# A minibinder against RcsB

RcsB is a transcriptional regulatory protein of Gammaproteobacteria. The binding site was a largely hydrophobic helical face and its neighbouring loops, flanked by charged side chains.

Target sequence: MQPRIIIADDHPVVLHGVRIVLERQQMQVVDTACDGPALLAVLAAHSRQAYDVLLTDLSMPGEGPDGPALLQAVQQLHPGLPVMVLTGVRHPEVLGGLLREGVLGLVDKSADFAELPQALRAAMAAQMHVSRGLRAHLQARDLHPQREPASLSARECEVLELLAQGLNINAIAARCGRNPKTISRQKAEAKRKLGLCNNQELFDYLRARGQ

Starting binder, 94 residues: MSKEKRKKLRKAVIRQIREFIAFIARNDFSREARRRARKLERKIERFLDSDDDDDDDREERFEELLEEALRLYFIIQRQMGSSRSRRSRFRRSS

A model of the two together, with the target as the first chain:
Amino acid sequence: MQPRIIIADDHPVVLHGVRIVLERQQMQVVDTACDGPALLAVLAAHSRQAYDVLLTDLSMPGEGPDGPALLQAVQQLHPGLPVMVLTGVRHPEVLGGLLREGVLGLVDKSADFAELPQALRAAMAAQMHVSRGLRAHLQARDLHPQREPASLSARECEVLELLAQGLNINAIAARCGRNPKTISRQKAEAKRKLGLCNNQELFDYLRARGQ
Amino acid sequence: MSKEKRKKLRKAVIRQIREFIAFIARNDFSREARRRARKLERKIERFLDSDDDDDDDREERFEELLEEALRLYFIIQRQMGSSRSRRSRFRRSS
């Protein structure tokens, strides 16, 4: 019997391209969703038996829950549905939070998408699959454990919020009455405290957190 | 799925890929990303100009276009944090 897959991602190229990759491996994509509310609506309209595994993006636009809250809502609608996350986020606390919510599949969007069929089969078998690049980020968290969430300064939080609103460094500097070099340093320190390695990860973090 | 329905689906998906290519061209992505986008556009043009293949051969060629588009998407994911993509992320708005 072919595994029945539901895919949630806000980008059409991902939805159509991943479908082809999975169908070549004898998996059937039976439904798709373009955002969190659409995903929850599809799940609410169908029995738990309609799907064998959900492949979902870490964050999608729109109102409603995202990240761990989205996963909780999925589990309320379809208890025990295996979930794999296809993510561009490598922040250890975000990844750890997903694992704490019972996610067994974490695949890196920058990795080889050819690993997706293997990862989905592992998730359906209740076996963990974590892309090699993401494993390194999780191991770094274990080597430097945090008993408390990373503590950003108020200025660092302000910079992140303004970045999430789309302001560049110069605009933030002007708005806050600080020079651009100070804003750049505060952005860099926030990235370091959050375990983010590059600007792509920062952008994905800001989208996931609603900041 | 009927041949006509499959053809309509391919046209709709190709339109979405072209919107993605246009998004790349209008934003400050790397030379590599733009080069791949132009190559993909030329492949799409050749695909649309050719209709003498049987349906299985056309579907395989279409799937190759999708895979290349997916690969390009993963490439630009690494660049979004350092480009204009923060102001307007690519969306499945169509």
């Amino acid at each position: 019997m072919q595994p029945r897959i539901i895919i949630a991602d806000d980008h059409p190229v991902v939805l159509h391209g991943v479908r082809i990759v999975l169908e070549r491996q004898q998996m059937q994509v039976v439904d798709t969703a373009c955002d969190g509310p659409a995903l929850l609506a599809v799940l609410a309209a169908h029995s738990r038996q309609a799907y064998d595994v959900l492949l979902t993006d870490l964050s999608m636009p729109g109102e409603g829950p995202d990240g761990p809250a989205l996963l909780q809502a999925v589990q309320q609608l379809h208890p025990g549905l295996p979930v794999m996350v296809l993510t561009g986020v490598r922040h250890p606390e975000v990844l750890g939070g997903l694992l704490r919510e019972g996610v067994l599949g974490l695949v890196d969007k920058s990795a080889d998408f050819a690993e997706l069929p293997q990862a989905l089969r592992a998730a359906m078998a209740a076996q963990m699959h974590v892309s090699r690049g993401l494993r390194a980020h999780l191991q770094a968290r274990d080597l430097h454990p945090q008993r408390e969430p990373a503590s950003l300064s108020a200025r660092e939080c302000e910079v992140l919020e303004l970045l999430a609103q789309g302001l560049n460094i110069n605009a933030i500097a002007a708005r806050c009455g600080r020079n651009p070099k100070t804003i750049s340093r505060q952005k860099a320190e926030a990235k370091r405290k959050l375990g983010l390695c590059n600007n792509q990860e920062l952008f994905d973090y800001l989208r996931a957190r609603g900041q | 799925m009927s041949k006509e329905k499959r053809k309509k689906l391919r046209k709709a998906v190709i339109r979405q890929i072209r919107e993605f290519i246009a998004f790349i061209a209008r934003n400050d992505f790397s030379r590599e990303a733009r080069r791949r986008a132009r190559k993909l556009e030329r492949k799409i043009e050749r695909f649309l100009d050719s209709d003498d293949d049987d349906d299985d051969d056309r579907e395989e060629r279409f799937e190759e276009l999708l895979e290349e588009a997916l690969r390009l998407y993963f490439i630009i994911q690494r660049q979004m944090g350092s480009s204009r993509s923060r102001r307007s992320r690519f969306r499945r708005s169509s």

All structures and binding effects described here were computed, not measured. Each mutant was made from the current lead, initially the starting binder, and compared with it. Residues belong to the binder unless marked as the target's.

## Helices 1 and 3 and the tail

The first mutant combined L70K, M80L and F90I. Leu70, in helix 3, lay against target Val13, Val14, Gly17, Val18 and Phe113. Phe90, in the C-terminal tail, touched target His11, and Met80 had no stable contact. Predicted binding was greatly reduced, and no reliable complex emerged. Burying a charged lysine in that hydrophobic patch was the likeliest cause.

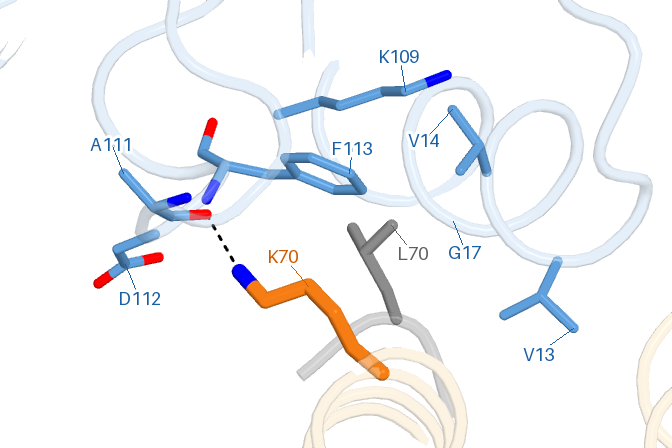
L70K near target Val13, Val14, Gly17 and Phe113, with the old side chain gray, the new one orange and target residues blue. Throughout, dashed lines are the polar contacts of just the one model drawn; the discussion ignores those that don't recur across predictions.

Q16N, F20T and F90W came next. In helix 1, Gln16 touched target Pro12 and hydrogen-bonded to target His16, while Phe20 rested on target Val13. The mutant scored below the current lead. The binder moved, Asn16 kept only the proline contact, and Thr20 and Trp90 found no partners. The shorter helix 1 side chains probably lacked reach.

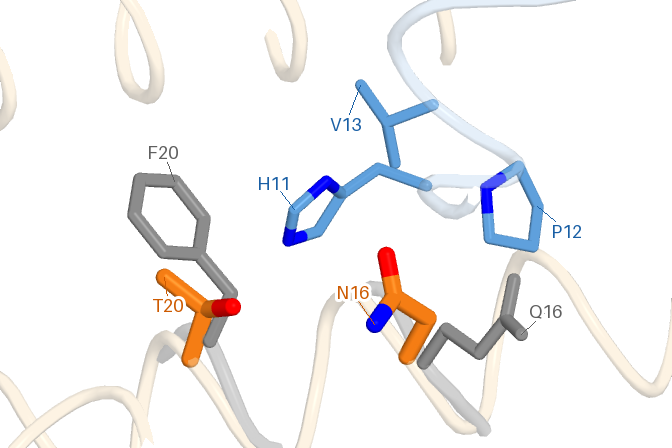
Q16N and F20T near target His11, Pro12 and Val13, with the old binder overlaid on the new pose.

G81V, R89P and F90G altered the end of helix 3 and the tail, where only Phe90 of the three had a contact, with target His11. Predicted binding was essentially unchanged. Val81 reached target Ser110 in a shifted pose, and Gly90 made no contact, suggesting that the Phe90 ring was dispensable.

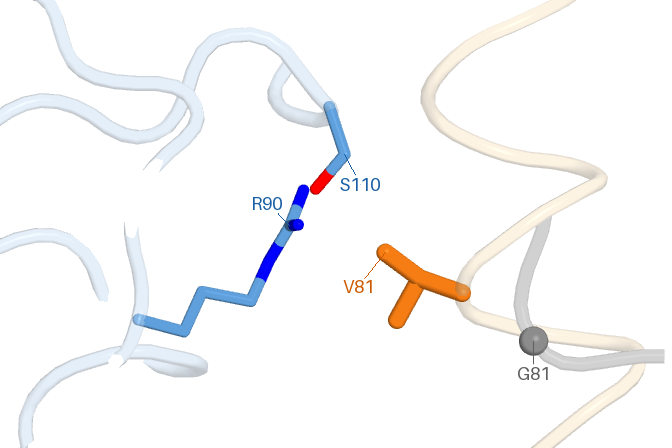
G81V near target Arg90 and Ser110, with the old binder overlaid on the new pose.

A69P and Q77E, joined by F90L, replaced helix 3 residues that grazed target Val13 and Lys109, respectively. This mutant scored far below the current lead and could not be placed with confidence. Proline lacks a backbone amide hydrogen and may have disrupted the helix, though its effect was not isolated.

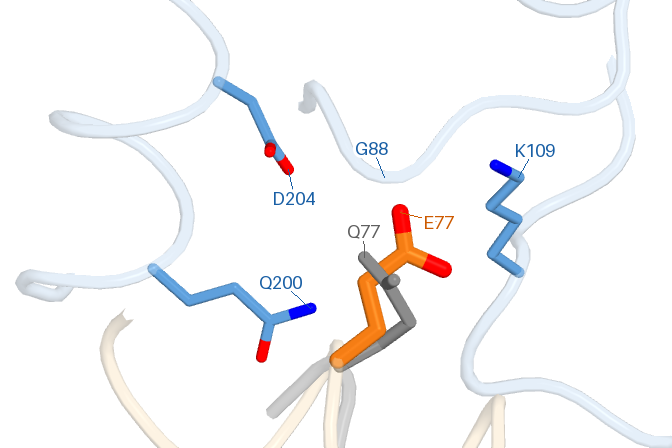
Q77E near target Lys109, Gln200 and Asp204, with the mutant overlaid on the earlier pose.

L66E, Q79M and R89F included one interface residue, Leu66, which sat against target His16 and Ile20. The mutant was predicted to bind much more weakly and had no dependable pose. A carboxylate was probably a poor partner for the target's isoleucine.

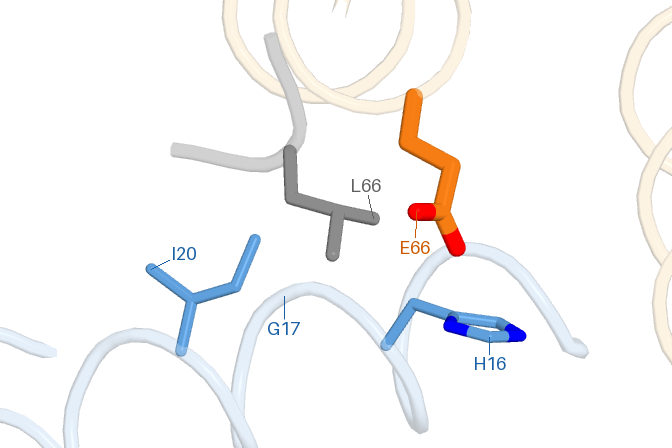
L66E beside target His16, Gly17 and Ile20.

## The polar rim and the tail

E67N, F90Q and R92W followed. Glu67 formed a salt bridge with target Arg24 and touched target Phe113, whereas Arg92 had no regular partner. Predicted binding was sharply reduced, with no convincing complex. Asparagine is short and neutral, so loss of the salt bridge was a plausible cause.

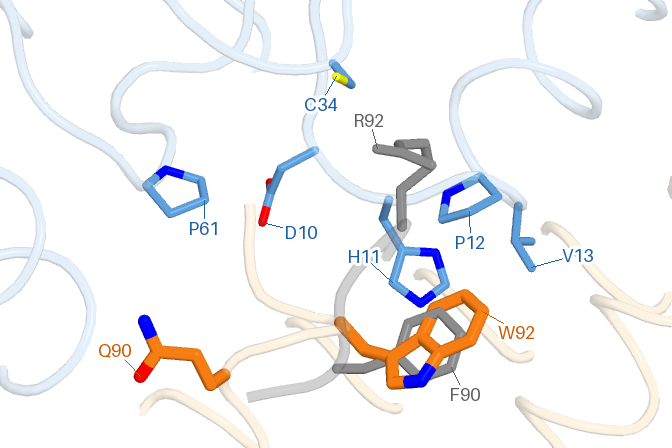
R92W and F90Q near target Asp10, His11 and Pro12, with the mutant overlaid on the earlier pose.

In Q77K, R89E and R92H, Gln77 had only brushed target Lys109, and neither arginine held a contact. The mutant scored above the current lead and took its place. Lys77 packed against target Lys109, presumably through its methylene groups. As the binder shifted, Leu9, Val13 and Gln16 gained contacts with target His16, Pro12 and His11, respectively. Losses included the Phe90 contact and a salt bridge from Glu63 to target Arg24. No single replacement could be credited.

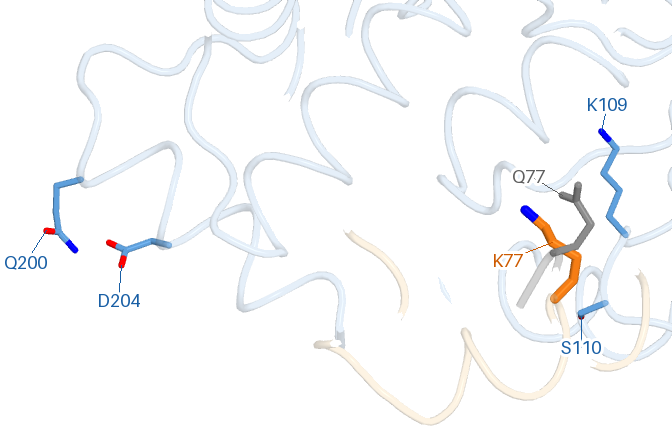
Q77K near target Lys109, Ser110, Gln200 and Asp204.

L9M, E64R and E67L were then combined. Leu9 lay on target His16, Glu64 had no stable contact, and Glu67 paired with target Arg24. Predicted binding was reduced. Met9 only skimmed the histidine, and Leu67 packed against target Ile20 and Phe113. Glu63 regained its salt bridge, but that and the new packing apparently did not make up for losing Glu67.

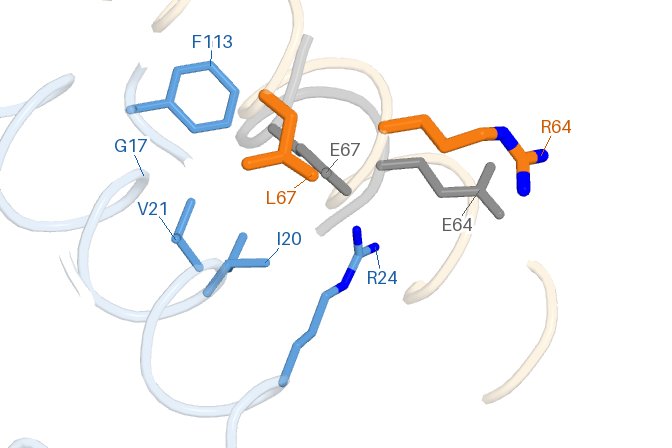
E67L and E64R near target Ile20, Val21, Arg24 and Phe113.

R87Q, S88V and R91Y changed helix 4, a short helix within the tail, and the following loop. Only Arg91 approached the target, grazing its Ser59. The mutant scored far below the current lead. Tyr91 brushed target Leu167, and the binder's repositioning cost Tyr73 its packing and hydrogen bond with target Lys109. The replaced residues' own contacts did not explain so large a drop.

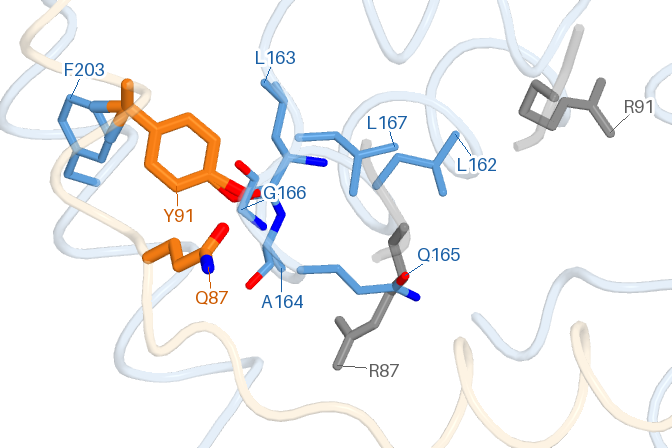
R91Y and R87Q near target Gln165, Leu167 and Phe203, with the old binder overlaid on the new pose.

L9M was tried with I17A and S85H. Leu9 rested on target His16, Ile17 grazed target Val13, and Ser85 had no partner. Predicted binding was improved, and this mutant became the current lead. The new residues made much the same contacts, while Arg78 lost a hydrogen bond to the backbone of target Ser110, leaving the gain unexplained. L9M had also appeared in a lower-scoring mutant, so its contribution was uncertain.

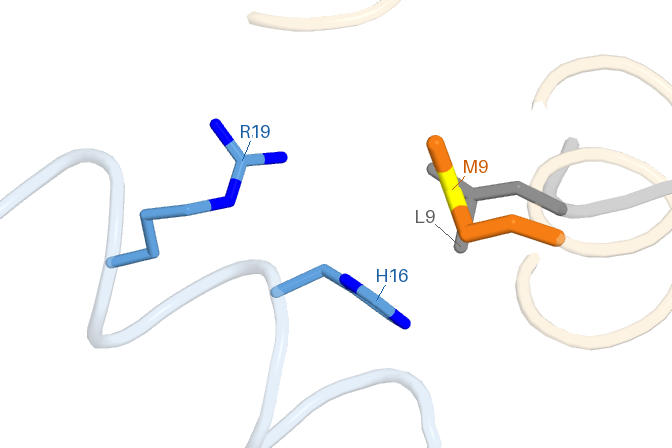
L9M beside target His16 and Arg19.

E67Q, S88Y and R91S replaced the partner of target Arg24 and two tail residues without lasting contacts. The mutant was predicted to bind far more weakly. None of the new residues engaged the target, and Arg71 slipped off target Phe113. Glutamine is about the size of glutamate, which suggested that charge mattered at position 67.

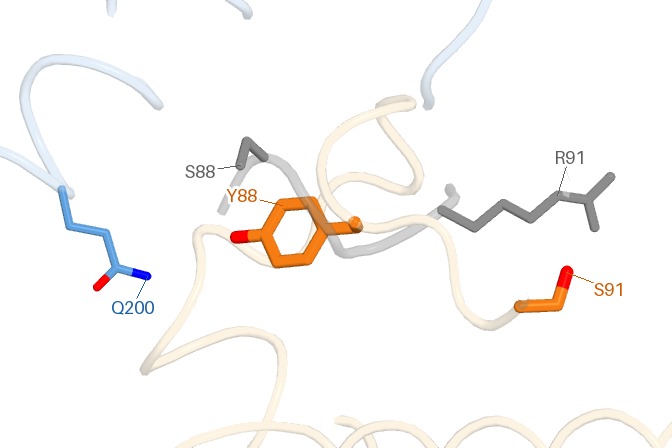
S88Y and R91S near target Gln200, with the old binder overlaid on the new pose.

## The hydrophobic centre and its neighbours

A17Y, R78V and M80Q changed Arg78, which leaned on target Ser110, and Ala17 and Met80, which grazed target Val13 and Arg175, respectively. Predicted binding was greatly reduced, and no trustworthy pose was found. Tyrosine may have crowded helix 1, or valine, a poor helix former, may have unsettled helix 3.

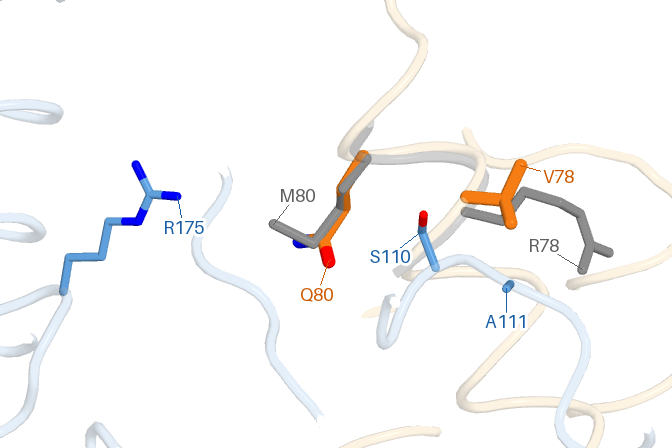
M80Q and R78V near target Ser110, Ala111 and Arg175, with the mutant overlaid on the earlier pose.

L70A and F74Y came with S94A at the free C-terminus. Leu70 filled the hydrophobic patch, and Phe74 lay along target Lys109, Ala111, Asp112 and Phe113. The mutant scored far below the current lead. Ala70 reached only target Phe113, Tyr74 moved to target Lys109 and Ser110, and Arg71 and Lys77 lost their contacts. Alanine was probably too small to fill the patch.

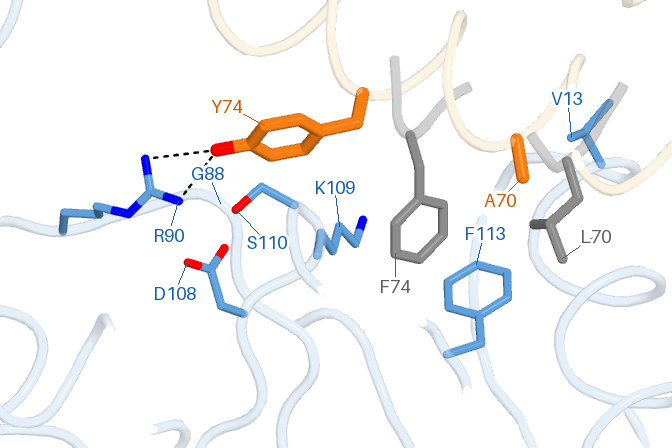
F74Y and L70A near target Val13, Lys109, Ser110 and Phe113.

F74M, K77M and E89Q replaced the same phenylalanine, the lysine lying on target Lys109, and an unengaged tail residue. The mutant scored about level with the current lead, which was kept. Met74 touched target Asp112 and Phe113, Met77 covered target Lys109 and Ser110, and Arg78 recovered its hydrogen bond, although Leu70 and Arg71 each lost some packing. Long, flexible side chains seemed acceptable at 74 and 77.

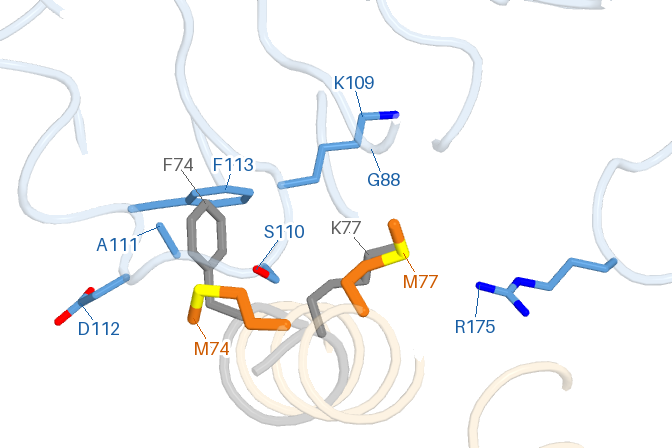
F74M and K77M along target Lys109, Ser110, Asp112 and Phe113.

A12E, L70Y and R91G involved Ala12, which touched target Pro12, the central Leu70, and the unengaged Arg91. Predicted binding was strongly reduced. Glu12 kept the proline contact, but Tyr70 held only target Val13 and Phe113, and Arg71, Lys77 and Arg78 all lost their packing. The ring was likely too bulky to settle against target Gly17.

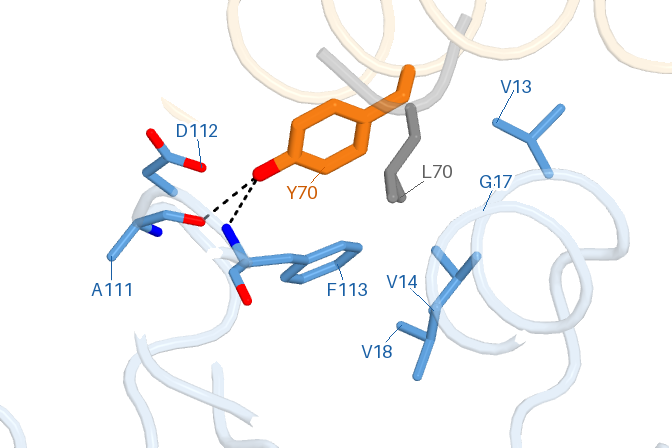
L70Y near target Val13, Val14, Gly17 and Phe113.

L66M, R71A and K77L all fell in helix 3. Leu66 had covered target Val13, His16, Gly17 and Ile20, Arg71 touched target Phe113, and Lys77 touched target Lys109. The mutant scored far below the current lead. Met66 lost target Val13, Ala71 made no contact, and Leu70 lost target Val18, although Leu77 added target Ser110 and Arg175. Looser central packing may have outweighed gains at the edge.

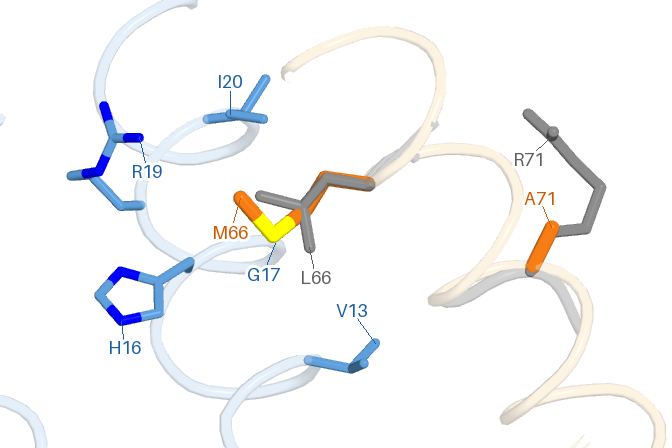
L66M and R71A near target Val13, His16 and Ile20, with the old binder overlaid on the new pose.

V13S was combined with S88Q and S93H. The binder's Val13 packed against target Pro12 and His16, Ser93 brushed target His11, and Ser88 had no partner. This mutant was predicted to bind much more weakly. Ser13 hydrogen-bonded to target His16, and neither new tail residue held a contact. The hydrogen bond was apparently a poor exchange for nonpolar packing.

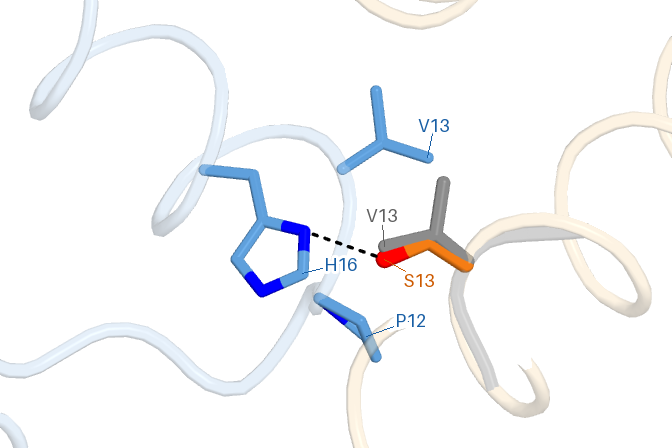
V13S beside target Pro12, Val13 and His16, with the old binder overlaid on the new pose.

L70H, F74Y and F90V changed the leucine on the hydrophobic patch, the phenylalanine beside target Phe113, and the now unengaged Phe90. Predicted binding was greatly reduced. His70 retained only target Val13 and Phe113, Tyr74 lost target Lys109 and Phe113, and Val90 met target Phe203. Arg71, Lys77 and Arg78 also lost their packing. A polar ring probably fitted the patch poorly, but F74Y was never tested without a change at 70.

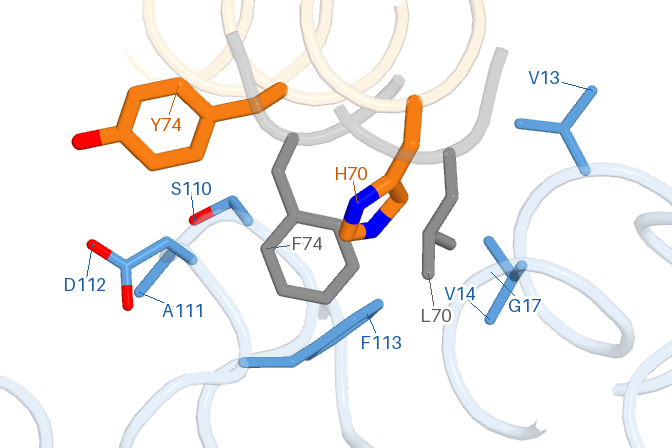
F74Y and L70H near target Val13, Gly17, Ser110 and Phe113.

## The complex as a whole

The best design carried L9M, I17A, Q77K, S85H, R89E and R92H. It scored far above the starting binder, with a confidently modelled interface.

Final binder: MSKEKRKKMRKAVIRQAREFIAFIARNDFSREARRRARKLERKIERFLDSDDDDDDDREERFEELLEEALRLYFIIKRQMGSSRHRRSEFRHSS

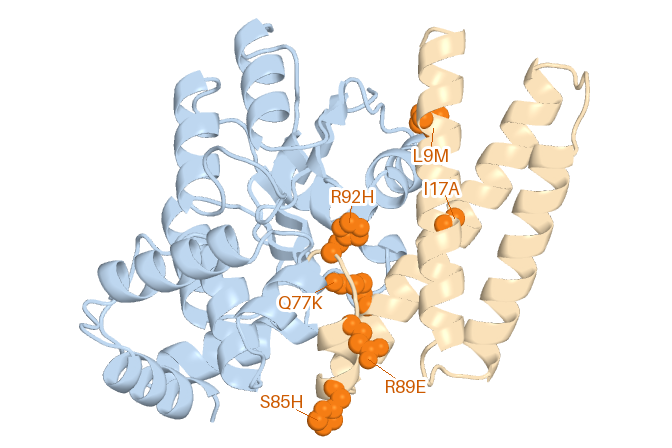
The final complex, with the target pale blue, the binder pale orange and side chains that differ from the start as orange spheres.

Although replacements were always tested in groups, the predictions favored a closely fitted aliphatic centre. Leu70 covered target Val13, Val14, Gly17, Val18 and Phe113, and Leu66 extended the packing to target His16 and Ile20. Helix 1 contributed a nonpolar Val13 against target Pro12 and His16, with Gln16 and Phe20 reaching target Val13.

At the rim, they favored a negative charge at 67 for target Arg24, Arg71 against target Phe113, and Tyr73 hydrogen-bonded to target Lys109. Phenylalanine at 74 and lysine at 77 suited the neighbouring target loop, and a pair of methionines was tolerated there. The tail contacts varied, though Arg87 paired with target Glu161 in the final model.

The predictions argued against charged, very small or aromatic side chains at 70, a charge at 66, serine at 13, a neutral residue at 67, and proline in the middle of helix 3.